# A nanobody against a Bacillota glycosyltransferase

The target is a glycosyltransferase from Bacillota, possibly a single domain of the enzyme. Its site combines the N-terminal stretch and other loops with parts of several strands and helices.

Target sequence: MKMEKTISKPKILIVHNYYQIPGGEDTVVANETKLLKQKGHEVVFYSRNNSELKDLNLFQKLCLPFTTVFSIKTYREVKEVIKKQNIDIVHVHNTLNLISPSVYYAAFACKVPVVQTIHNFRMLCPAATFYRNGNICEDCTSKGLKCAIKYSCYRQSKLQTIACVVTLKLHRFFGTYKKLNYICLTEFNMLKLLELNKGKKKIIDPEKVFIKPNFINIE

Starting nanobody: QVQLVETGGGLVQPGGSLRLSCTASGYTSDLSMLNWVRQAPGKGLEWLSGIWELTGRIYYVDSVKGRFTISRDNAKNTLYLQMNSLQPDDTAVYFCARLIFPLFEPPIYYWGQGTQVTVSS

The predicted pose of the binder on its target:
């Protein structure tokens, strides 16, 4: 519509934690960024890279479970970016291992909405796959997240899996995930995400879940 | 169901003032913006002003800055447009609109029925 040319477009902060080995999520981040710029949005980046983990000493490695749950560094830096750059929307991709869910709280403190792209099933399954030992595994949704610790589902490490499970349980308890808006890649991914609501407490707000259109045919 | 109802339109003399109200009910999103849009006789839609429902950040088109003021009362779910120094070319139907930004899709618009503002000497 002609009116859209005069409407102020939201300024977007993109938040992504890069893996040490590039993957499909990095391509999705790049493509979504390009599309937002093509639609007229000003885009700012906040990123961390897991290559930073190579320089950690033993004590810093022992502290990783706590900073995985909540990084004070990310909280402070993201709040500053939001305020100084007049950010309208925070768009989050990956928060592991350095960014953490503290990015969500930086946005909440500034009263800026958060949109989370769902790349995999890690919010439900610490392995991210619903797959274990050649079979479908739904134990973390049917029996509880403690099953993941039993099987060392995250990186075949009990310690790292404990950090992942603690992060998920604490933020489910505090209602962190209910405050977010979500972009799912498919209807199937949306339905799986909403299974978090099968328990005693609503974890996800169903009215805040969107499905990303097929952007191969964006024009 | 989203419902937007405008009130406060009417006839006013040039130089006068008028305050429009919009009661917004139903589904809301923290990705939403409440807006005022007008349509003058024989013309297209003209966006005037908007306020983000979560941040409260306000935007105006340049042509109304200084004369029009958007505001909101969250307790009453009511959007306001204070229009001062009205002139005959401000004559239009004024619409309240909720606009939701799903990021990768065109914005979703919910419209009120509109209220007539007539500025005539």
């Amino acid at each position: 519509m002609k009116m859209e040319k005069t409407i102020s477009k939201p300024k977007i902060l993109i938040v992504h934690n890069y893996y040490q080995i590039p993957g499909g999520e990095d391509t999705v981040v790049a493509n979504e960024t390009k599309l937002l710029k093509q639609k007229g949005h000003e885009v700012v980046f906040y990123s961390r890279n897991n290559s930073e983990l190579k320089d950690l000493n033993l004590f810093q490695k022992l502290c990783l479970p706590f900073t995985t749950v909540f990084s004070i560094k990310t909280y402070r830096e993201v709040k500053e970016v939001i305020k100084k750059q007049n950010i309208d929307i925070v768009h989050v991709h990956n928060t592991l291992n350095l960014i953490s869910p503290s990015v969500y709280y930086a946005a909440f403190a500034c009263k800026v909405p958060v949109v989370q792209t769902i790349h995999n099933f890690r919010m439900l399954c610490p392995a991210a796959t619903f797959y274990r030992n050649g079979n479908i595994c739904e134990d973390c949704t049917s029996k509880g997240l403690k099953c993941a610790i039993k099987y060392s589902c995250y990186r075949q490490s009990k310690l790292q899996t404990i950090a992942c499970v603690v992060t998920l349980k604490l933020h489910r308890f505090f209602g962190t995930y209910k405050k977010l808006n979500y972009i799912c890649l498919t209807e199937f991914n949306m339905l799986k995400l909403l299974e978090l609501n099968k328990g005693k407490k609503k974890i996800i707000d169903p009215e805040k879940v969107f499905i990303k259109p097929n952007f191969i045919n964006i024009e | 169901q989203v419902q937007l109802v405008e009130t406060g339109g009417g006839l006013v003399q040039p130089g006068g003032s008028l305050r429009l109200s919009c009661t917004a009910s139903g589904y809301t999103s923290d990705l939403s913006m409440l807006n005022w849009v007008r349509q003058a006789p024989g013309k297209g839609l003209e966006w005037l002003s908007g306020i983000w429902e979560l941040t409260g950040r306000i935007y105006y088109v340049d042509s109304v800055k200084g004369r029009f003021t958007i505001s909101r009362d969250n307790a009453k779910n009511t959007l306001y447009l204070q229009m001062n120094s009205l002139q005959p070319d401000d004559t239009a139907v004024y619409f309240c609109a909720r606009l939701i930004f799903p990021l990768f899709e065109p914005p979703i618009y919910y419209w009120g029925q509109g209220t007539q503002v007539t500025v005539s000497s």

Nothing here is measured: all structures and effects on binding are computed predictions. Residues are numbered sequentially along each chain, without an antibody numbering scheme. Every mutation is in the binder, and each mutant is built on and compared with the template, meaning the best design so far.

## The three binding loops

Does Phe101Ser weaken or strengthen predicted binding? In CDR3, Phe101 rests against target Pro10.

Prediction: It weakens binding, and the template stays. The mutant has no reliably modelled pose. Aromatic rings stack well on proline, and a small, polar serine probably cannot replace that surface.

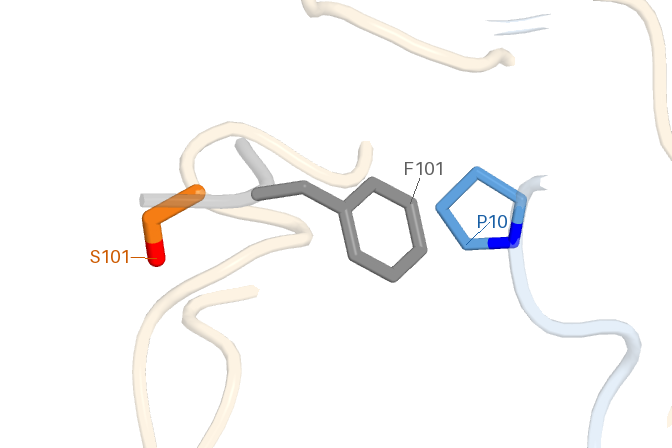
Phe101Ser beside target Pro10, with the old side chain in gray, the new one in orange and the target in blue. Each close-up shows one of several predicted models, with close polar atoms joined by dashes; the text goes by what most predictions agree on, which may be fewer bonds.

Should Leu31Phe be a priority when choosing binders to make? Leu31, in CDR1, nestles among target Ile89, Pro113, Val115 and Asn181.

Prediction: No, expected binding falls sharply, so leucine stays. The model cannot place this mutant with confidence. A rigid ring may be harder to seat than leucine in this mostly nonpolar patch.

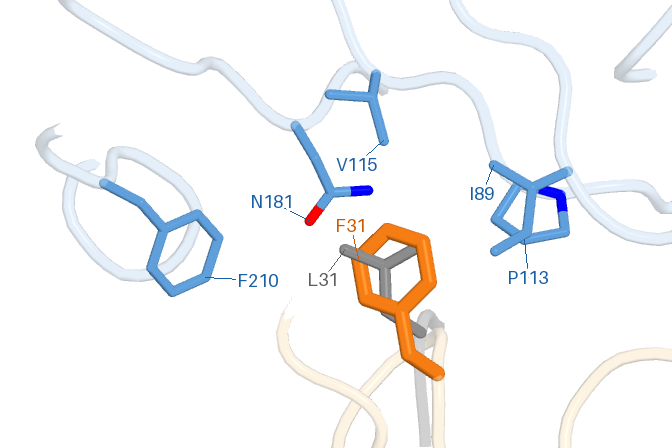
Leu31Phe with target Ile89, Pro113, Val115, Asn181 and Phe210.

True or false: Trp52Tyr makes the nanobody a weaker binder in the model. Trp52, in CDR2, lies against target Pro10.

Prediction: True, it becomes much weaker and is set aside. No dependable pose emerges, though one plausible reason is that tyrosine's smaller ring covers the proline less well.

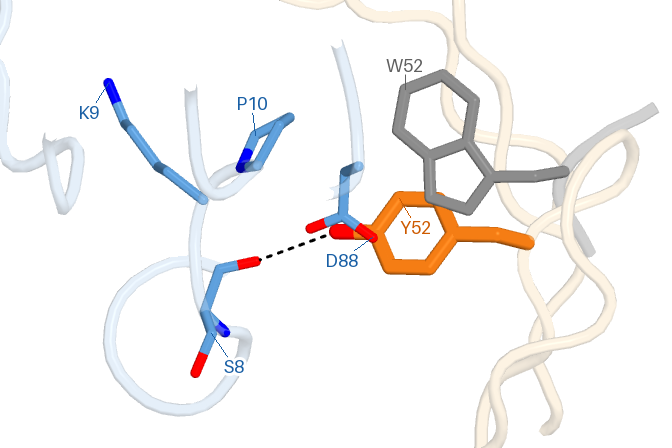
Trp52Tyr near target Ser8, Lys9, Pro10 and Asp88.

True or false: Trp52Arg, Leu54Gly and Leu103Ile together would cost some predicted binding. Trp52 touches target Pro10, Leu54 covers target Lys111, Val112 and Pro113, and Leu103 meets target His91, Val115 and Ile183.

Prediction: False; binding is about the same, and the template is kept. Arg52 still touches target Pro10, adding a hydrogen bond to the Ser8 backbone and a salt bridge to Asp88. Gly54 only grazes target Lys111, Ile103 trades target His91 for Ile12, and binder Asp30 loses its salt bridge to target Lys208. Arginine's new bonds may offset these losses.

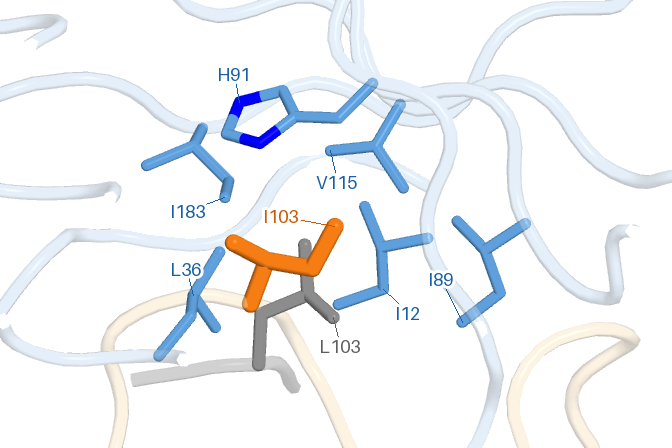
Leu103Ile among target Ile12, Leu36, Ile89, His91, Val115 and Ile183.

Do Tyr27Trp, Arg57Ile and Leu99Gly weaken or strengthen modelled binding? Arg57 touches target Asn86 and forms a salt bridge with Asp88, while Tyr27 and Leu99 merely brush target Glu207 and Ile7, respectively.

Prediction: They weaken it greatly, and none is kept. The mutant's placement is uncertain. Isoleucine cannot form the salt bridge and glycine may loosen CDR3, but the three effects cannot be separated.

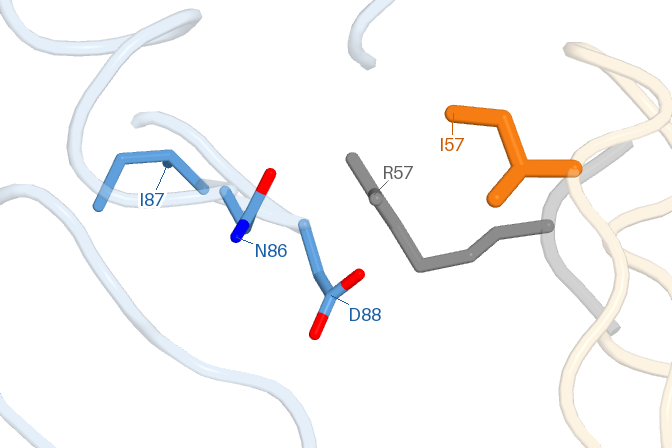
Arg57Ile beside target Asn86, Ile87 and Asp88.

Is Phe101Leu worth prioritizing? It replaces the ring on target Pro10 with a branched, nonpolar side chain.

Prediction: No, computed binding drops steeply, and phenylalanine stays. There is no trustworthy pose to inspect. Since serine also loses, this position seems to need a broad aromatic face as well as nonpolar character.

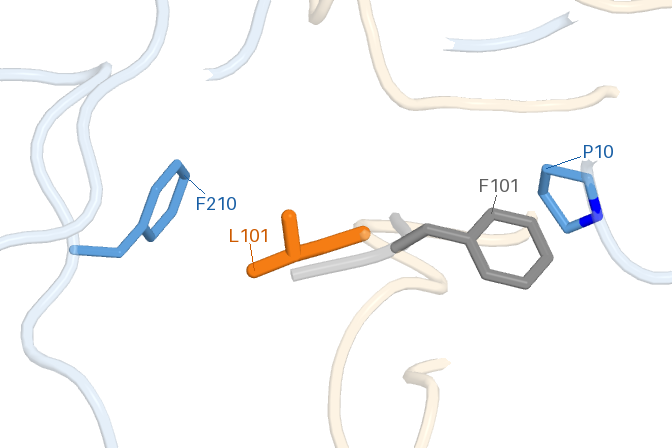
Phe101Leu with target Pro10 and Phe210.

## The tip of CDR2

True or false: Leu54Lys gives a weaker predicted binder. Leu54 lies across target Lys111, Val112 and Pro113.

Prediction: False; binding barely shifts, and the template is unchanged. Lys54 still touches target Lys111 and Pro113. Its hydrocarbon stem probably stands in for leucine while its charge stays in water.

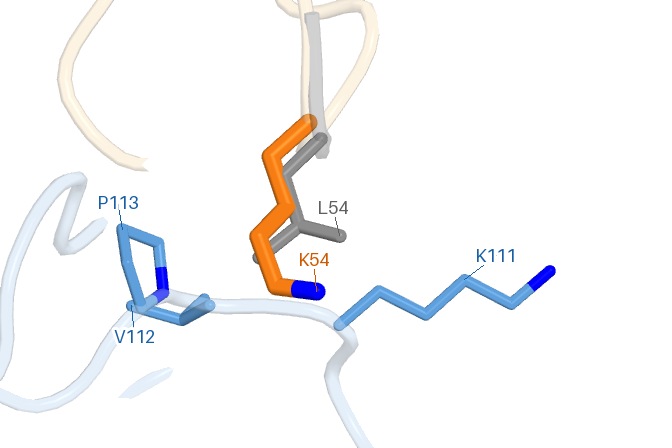
Leu54Lys against target Lys111, Val112 and Pro113.

True or false: Thr55Ser would cost the nanobody some modelled binding. Thr55 leans on target Val112.

Prediction: False; it gains a great deal, and this mutant becomes the template. Ser55 forms a backbone-to-backbone hydrogen bond with target Lys111, and binder Trp52 gains contact with target Ile89. Removing threonine's methyl group likely lets the two backbones approach closely enough to pair.

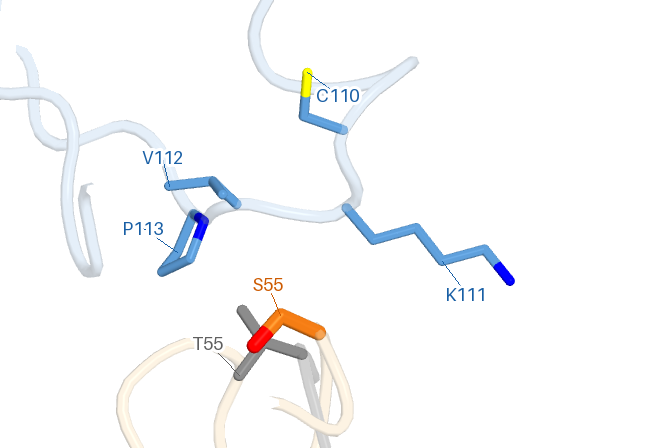
Thr55Ser alongside target Cys110, Lys111, Val112 and Pro113.

## CDR1 and the neighboring loops

Do Leu31Phe, Tyr59Ile and Leu99His weaken or strengthen expected binding? Leu31 contacts target Ile89, Pro113, Val115 and Asn181, Tyr59 touches and hydrogen-bonds to target Asp88, and Leu99 skims target Ile7.

Prediction: They weaken it and are dropped. Phe31 keeps leucine's partners, so the ring can be accommodated in this setting. Ile59 makes no lasting contact, and His99 only brushes target Met3 and Ile7. Binder Trp52, Arg57 and Glu105 lose their respective contacts with target Ile89, Ile87 and Pro213. A thinner hydrogen-bond network around target Asp88 may contribute.

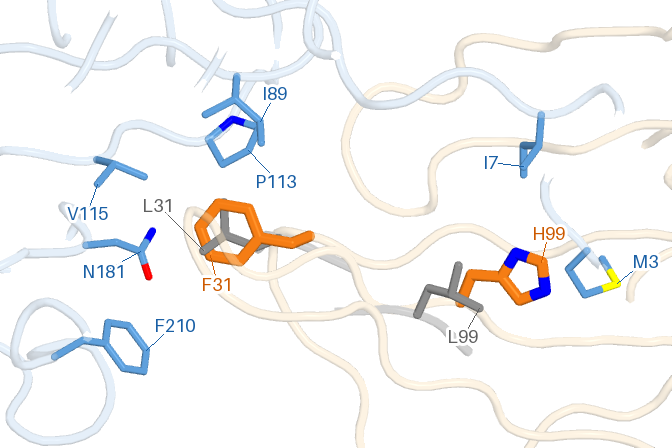
Leu31Phe and Leu99His with target Met3, Ile7, Ile89, Pro113, Val115 and Asn181.

Should a mutant carrying Leu31Thr, Tyr59Ala and Leu103Ile be prioritized? Leu31 and Tyr59 have the partners just described, and in this template Leu103 reaches target Ile12, Leu36, Ile89, His91, Val115 and Ile183.

Prediction: No, modelled binding falls a long way, and the template stands. Thr31 holds only target Ile89 and Pro113, Ile103 only target Val115 and Ile183, and Ala59 nothing consistently. Binder Trp52 also leaves target Ile89. Side chains that branch close to the backbone probably reach less deeply than leucine, and alanine lacks tyrosine's hydroxyl, but no single mutation can be blamed.

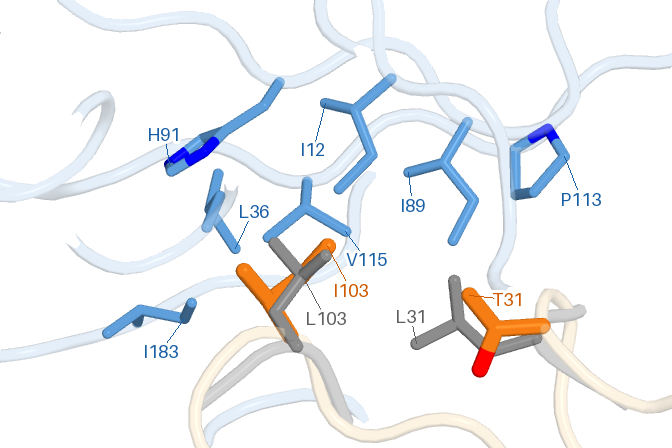
Leu103Ile and Leu31Thr among target Ile12, Leu36, Ile89, His91, Pro113, Val115 and Ile183.

True or false: Ser55Asn makes the nanobody a weaker computed binder. The backbone of Ser55 hydrogen-bonds to that of target Lys111.

Prediction: True, it becomes far weaker, so serine stays. Asn55 touches target Lys111 and bonds to its backbone, but the pairing between the two backbones is gone, and binder Leu103 loses target Ile89. Like threonine, asparagine may be too bulky for that close approach.

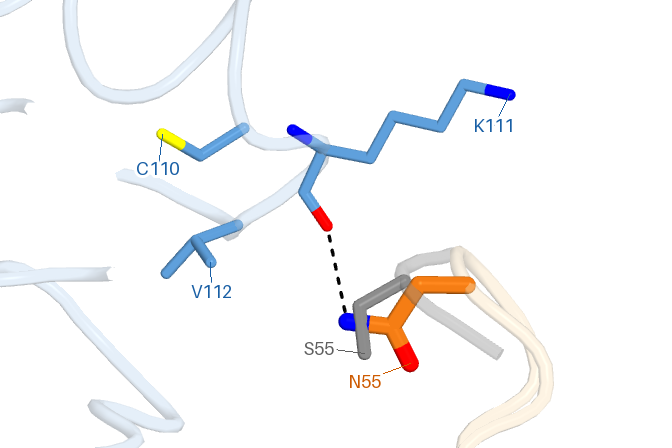
Ser55Asn next to target Cys110, Lys111 and Val112.

True or false: Met33Arg would cost some predicted binding. Met33, in CDR1, has no consistent contact with the target.

Prediction: False; it gains binding and joins Ser55 in the template. Arg33 hydrogen-bonds to the backbone of target Ser8, while binder Leu31 picks up target Phe210 and binder Trp47 picks up target Ser8. Arginine's length and polar tip probably help secure the N-terminal stretch from a previously idle position.

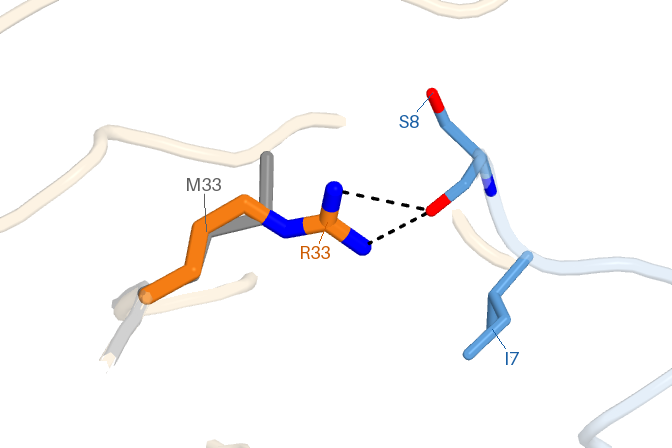
Met33Arg near target Ile7 and Ser8.

## CDR3 together with CDR2

Do Ile100Val, Pro102Ile and Pro106Glu weaken or strengthen modelled binding? Ile100 has no regular target partner, Pro102 rests on target Phe210, and Pro106 grazes target Glu4.

Prediction: They strengthen it, and all three enter the template. Val100 remains out of steady contact, Ile102 keeps target Phe210, and Glu106 forms a salt bridge with target Lys9. Binder Ser55 and Tyr109 gain packing against target Lys111 and Ile7, respectively, while binder Leu31 releases target Phe210 and binder Val37 and Leu45 release target Met3. The salt bridge is a plausible contributor, but removing two prolines could also let the loop settle differently.

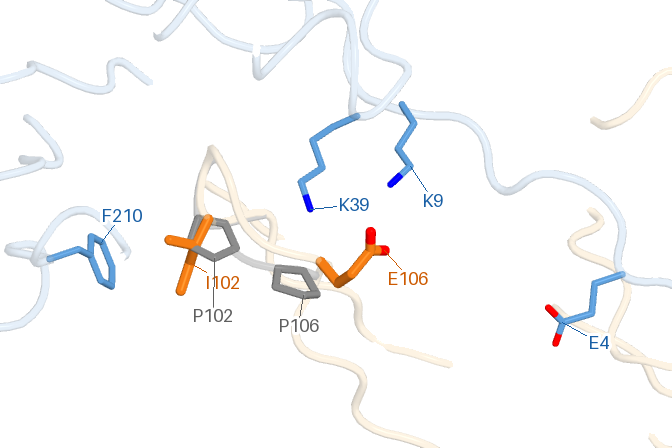
Pro102Ile and Pro106Glu with target Glu4, Lys9, Lys39 and Phe210.

Do Ser55Asp, Phe104Asp and Tyr109Met together deserve priority? Ser55 pairs with target Lys111, Phe104 sits among target Glu32, Leu35, Leu36, His91, Ile183 and Pro213, and Tyr109 touches target Ile7.

Prediction: No, expected binding falls heavily, and the template holds. The model finds no convincing arrangement, so the cause is uncertain. Asp104 would put a negative charge in a largely nonpolar pocket beside target Glu32, and Asp55 may crowd the backbone pairing.

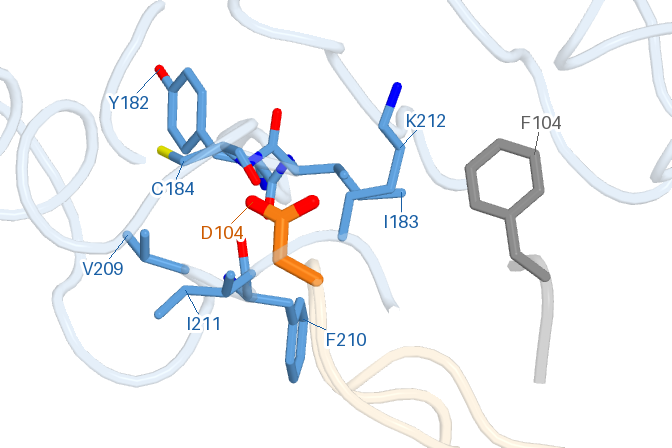
Phe104Asp, with the mutant laid onto the template's pose, shown with target Tyr182, Ile183, Cys184 and Val209 through Lys212.

True or false: Leu54Tyr, Arg57Asn and Ile102Tyr give a weaker predicted binder. Leu54 covers target Lys111, Val112 and Pro113, and Ile102 meets target Phe210. Arg57 touches target Asn86, bonds to the Ile87 backbone and pairs with the charge of Asp88.

Prediction: True, it becomes weaker and is not adopted. Both tyrosines keep their predecessors' partners and binder Leu45 regains target Met3, but Asn57 makes no stable contact. Losing arginine's reach and charge is the likeliest explanation, although this mutant does not isolate it.

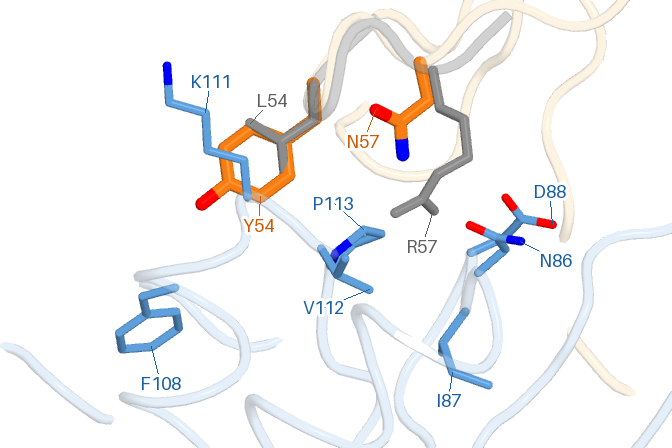
Leu54Tyr and Arg57Asn with target Asn86, Ile87, Asp88, Lys111, Val112 and Pro113.

True or false: Trp52Arg, Ile102Leu and Phe104Tyr would cost some computed binding. Trp52 now lies against target Pro10 and Asp88, hydrogen-bonding to the latter. Ile102 meets target Phe210, and Phe104 fills the pocket that includes target Leu36 and His91.

Prediction: True, much binding is lost, and the template stays. Arg52 touches only target Asp88, Leu102 slips off target Phe210, and Tyr104 gains a hydrogen bond to target Glu32 but loses His91. New contacts form elsewhere with target Met3, Thr6 and Asn86, yet binder Ser55 loses its backbone bond, and binder Leu31 and Trp47 leave target Val115 and Ser8, respectively. Because Arg52 is tolerated in another combination, a joint shift in how the nanobody sits may be responsible.

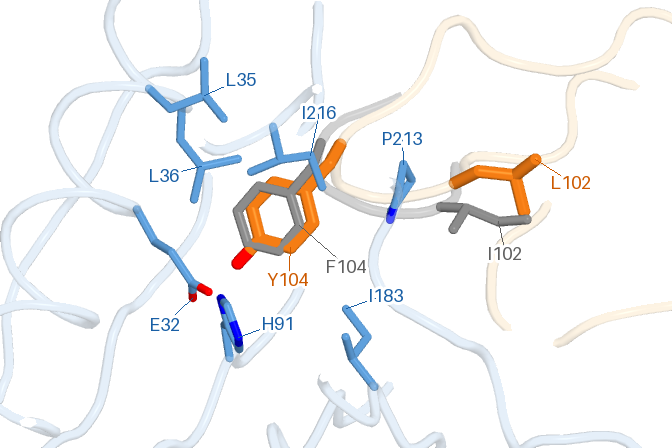
Phe104Tyr and Ile102Leu with target Glu32, Leu35, Leu36, His91, Ile183 and Pro213.

## The whole interface

The best design carries Met33Arg, Thr55Ser, Ile100Val, Pro102Ile and Pro106Glu. It is predicted to bind far better than the starting nanobody, with a confidently modelled interface.

Final sequence: QVQLVETGGGLVQPGGSLRLSCTASGYTSDLSRLNWVRQAPGKGLEWLSGIWELSGRIYYVDSVKGRFTISRDNAKNTLYLQMNSLQPDDTAVYFCARLVFILFEEPIYYWGQGTQVTVSS

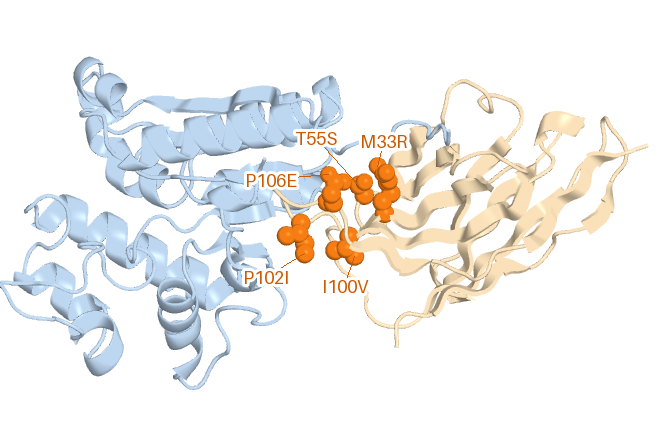
The final complex, with the target in pale blue, the binder in pale orange and the side chains that differ from the start as orange spheres.

The predictions favor a nonpolar center. Binder Leu31 and Leu103 cover the target's strands around Val115, Phe104 fills the pocket by target Leu36 and His91, and the broad rings of Trp52 and Phe101 meet target Pro10.

Around that center, they favor a small serine at binder position 55, which pairs backbones with target Lys111, and an arginine at 33, which reaches target Ser8. Binder Arg57 and Tyr59 at target Asp88, Ile102 at target Phe210 and Glu106 at target Lys9 also look useful, though that evidence comes only from combined mutations. Binder position 54 appears tolerant.

The predictions argue against serine or leucine at binder position 101, tyrosine at 52, phenylalanine at 31 and side chains larger than serine at 55. More tentatively, they discourage a negative charge at 104 and shorter side chains at 57 or 59 that leave target Asp88 with fewer partners.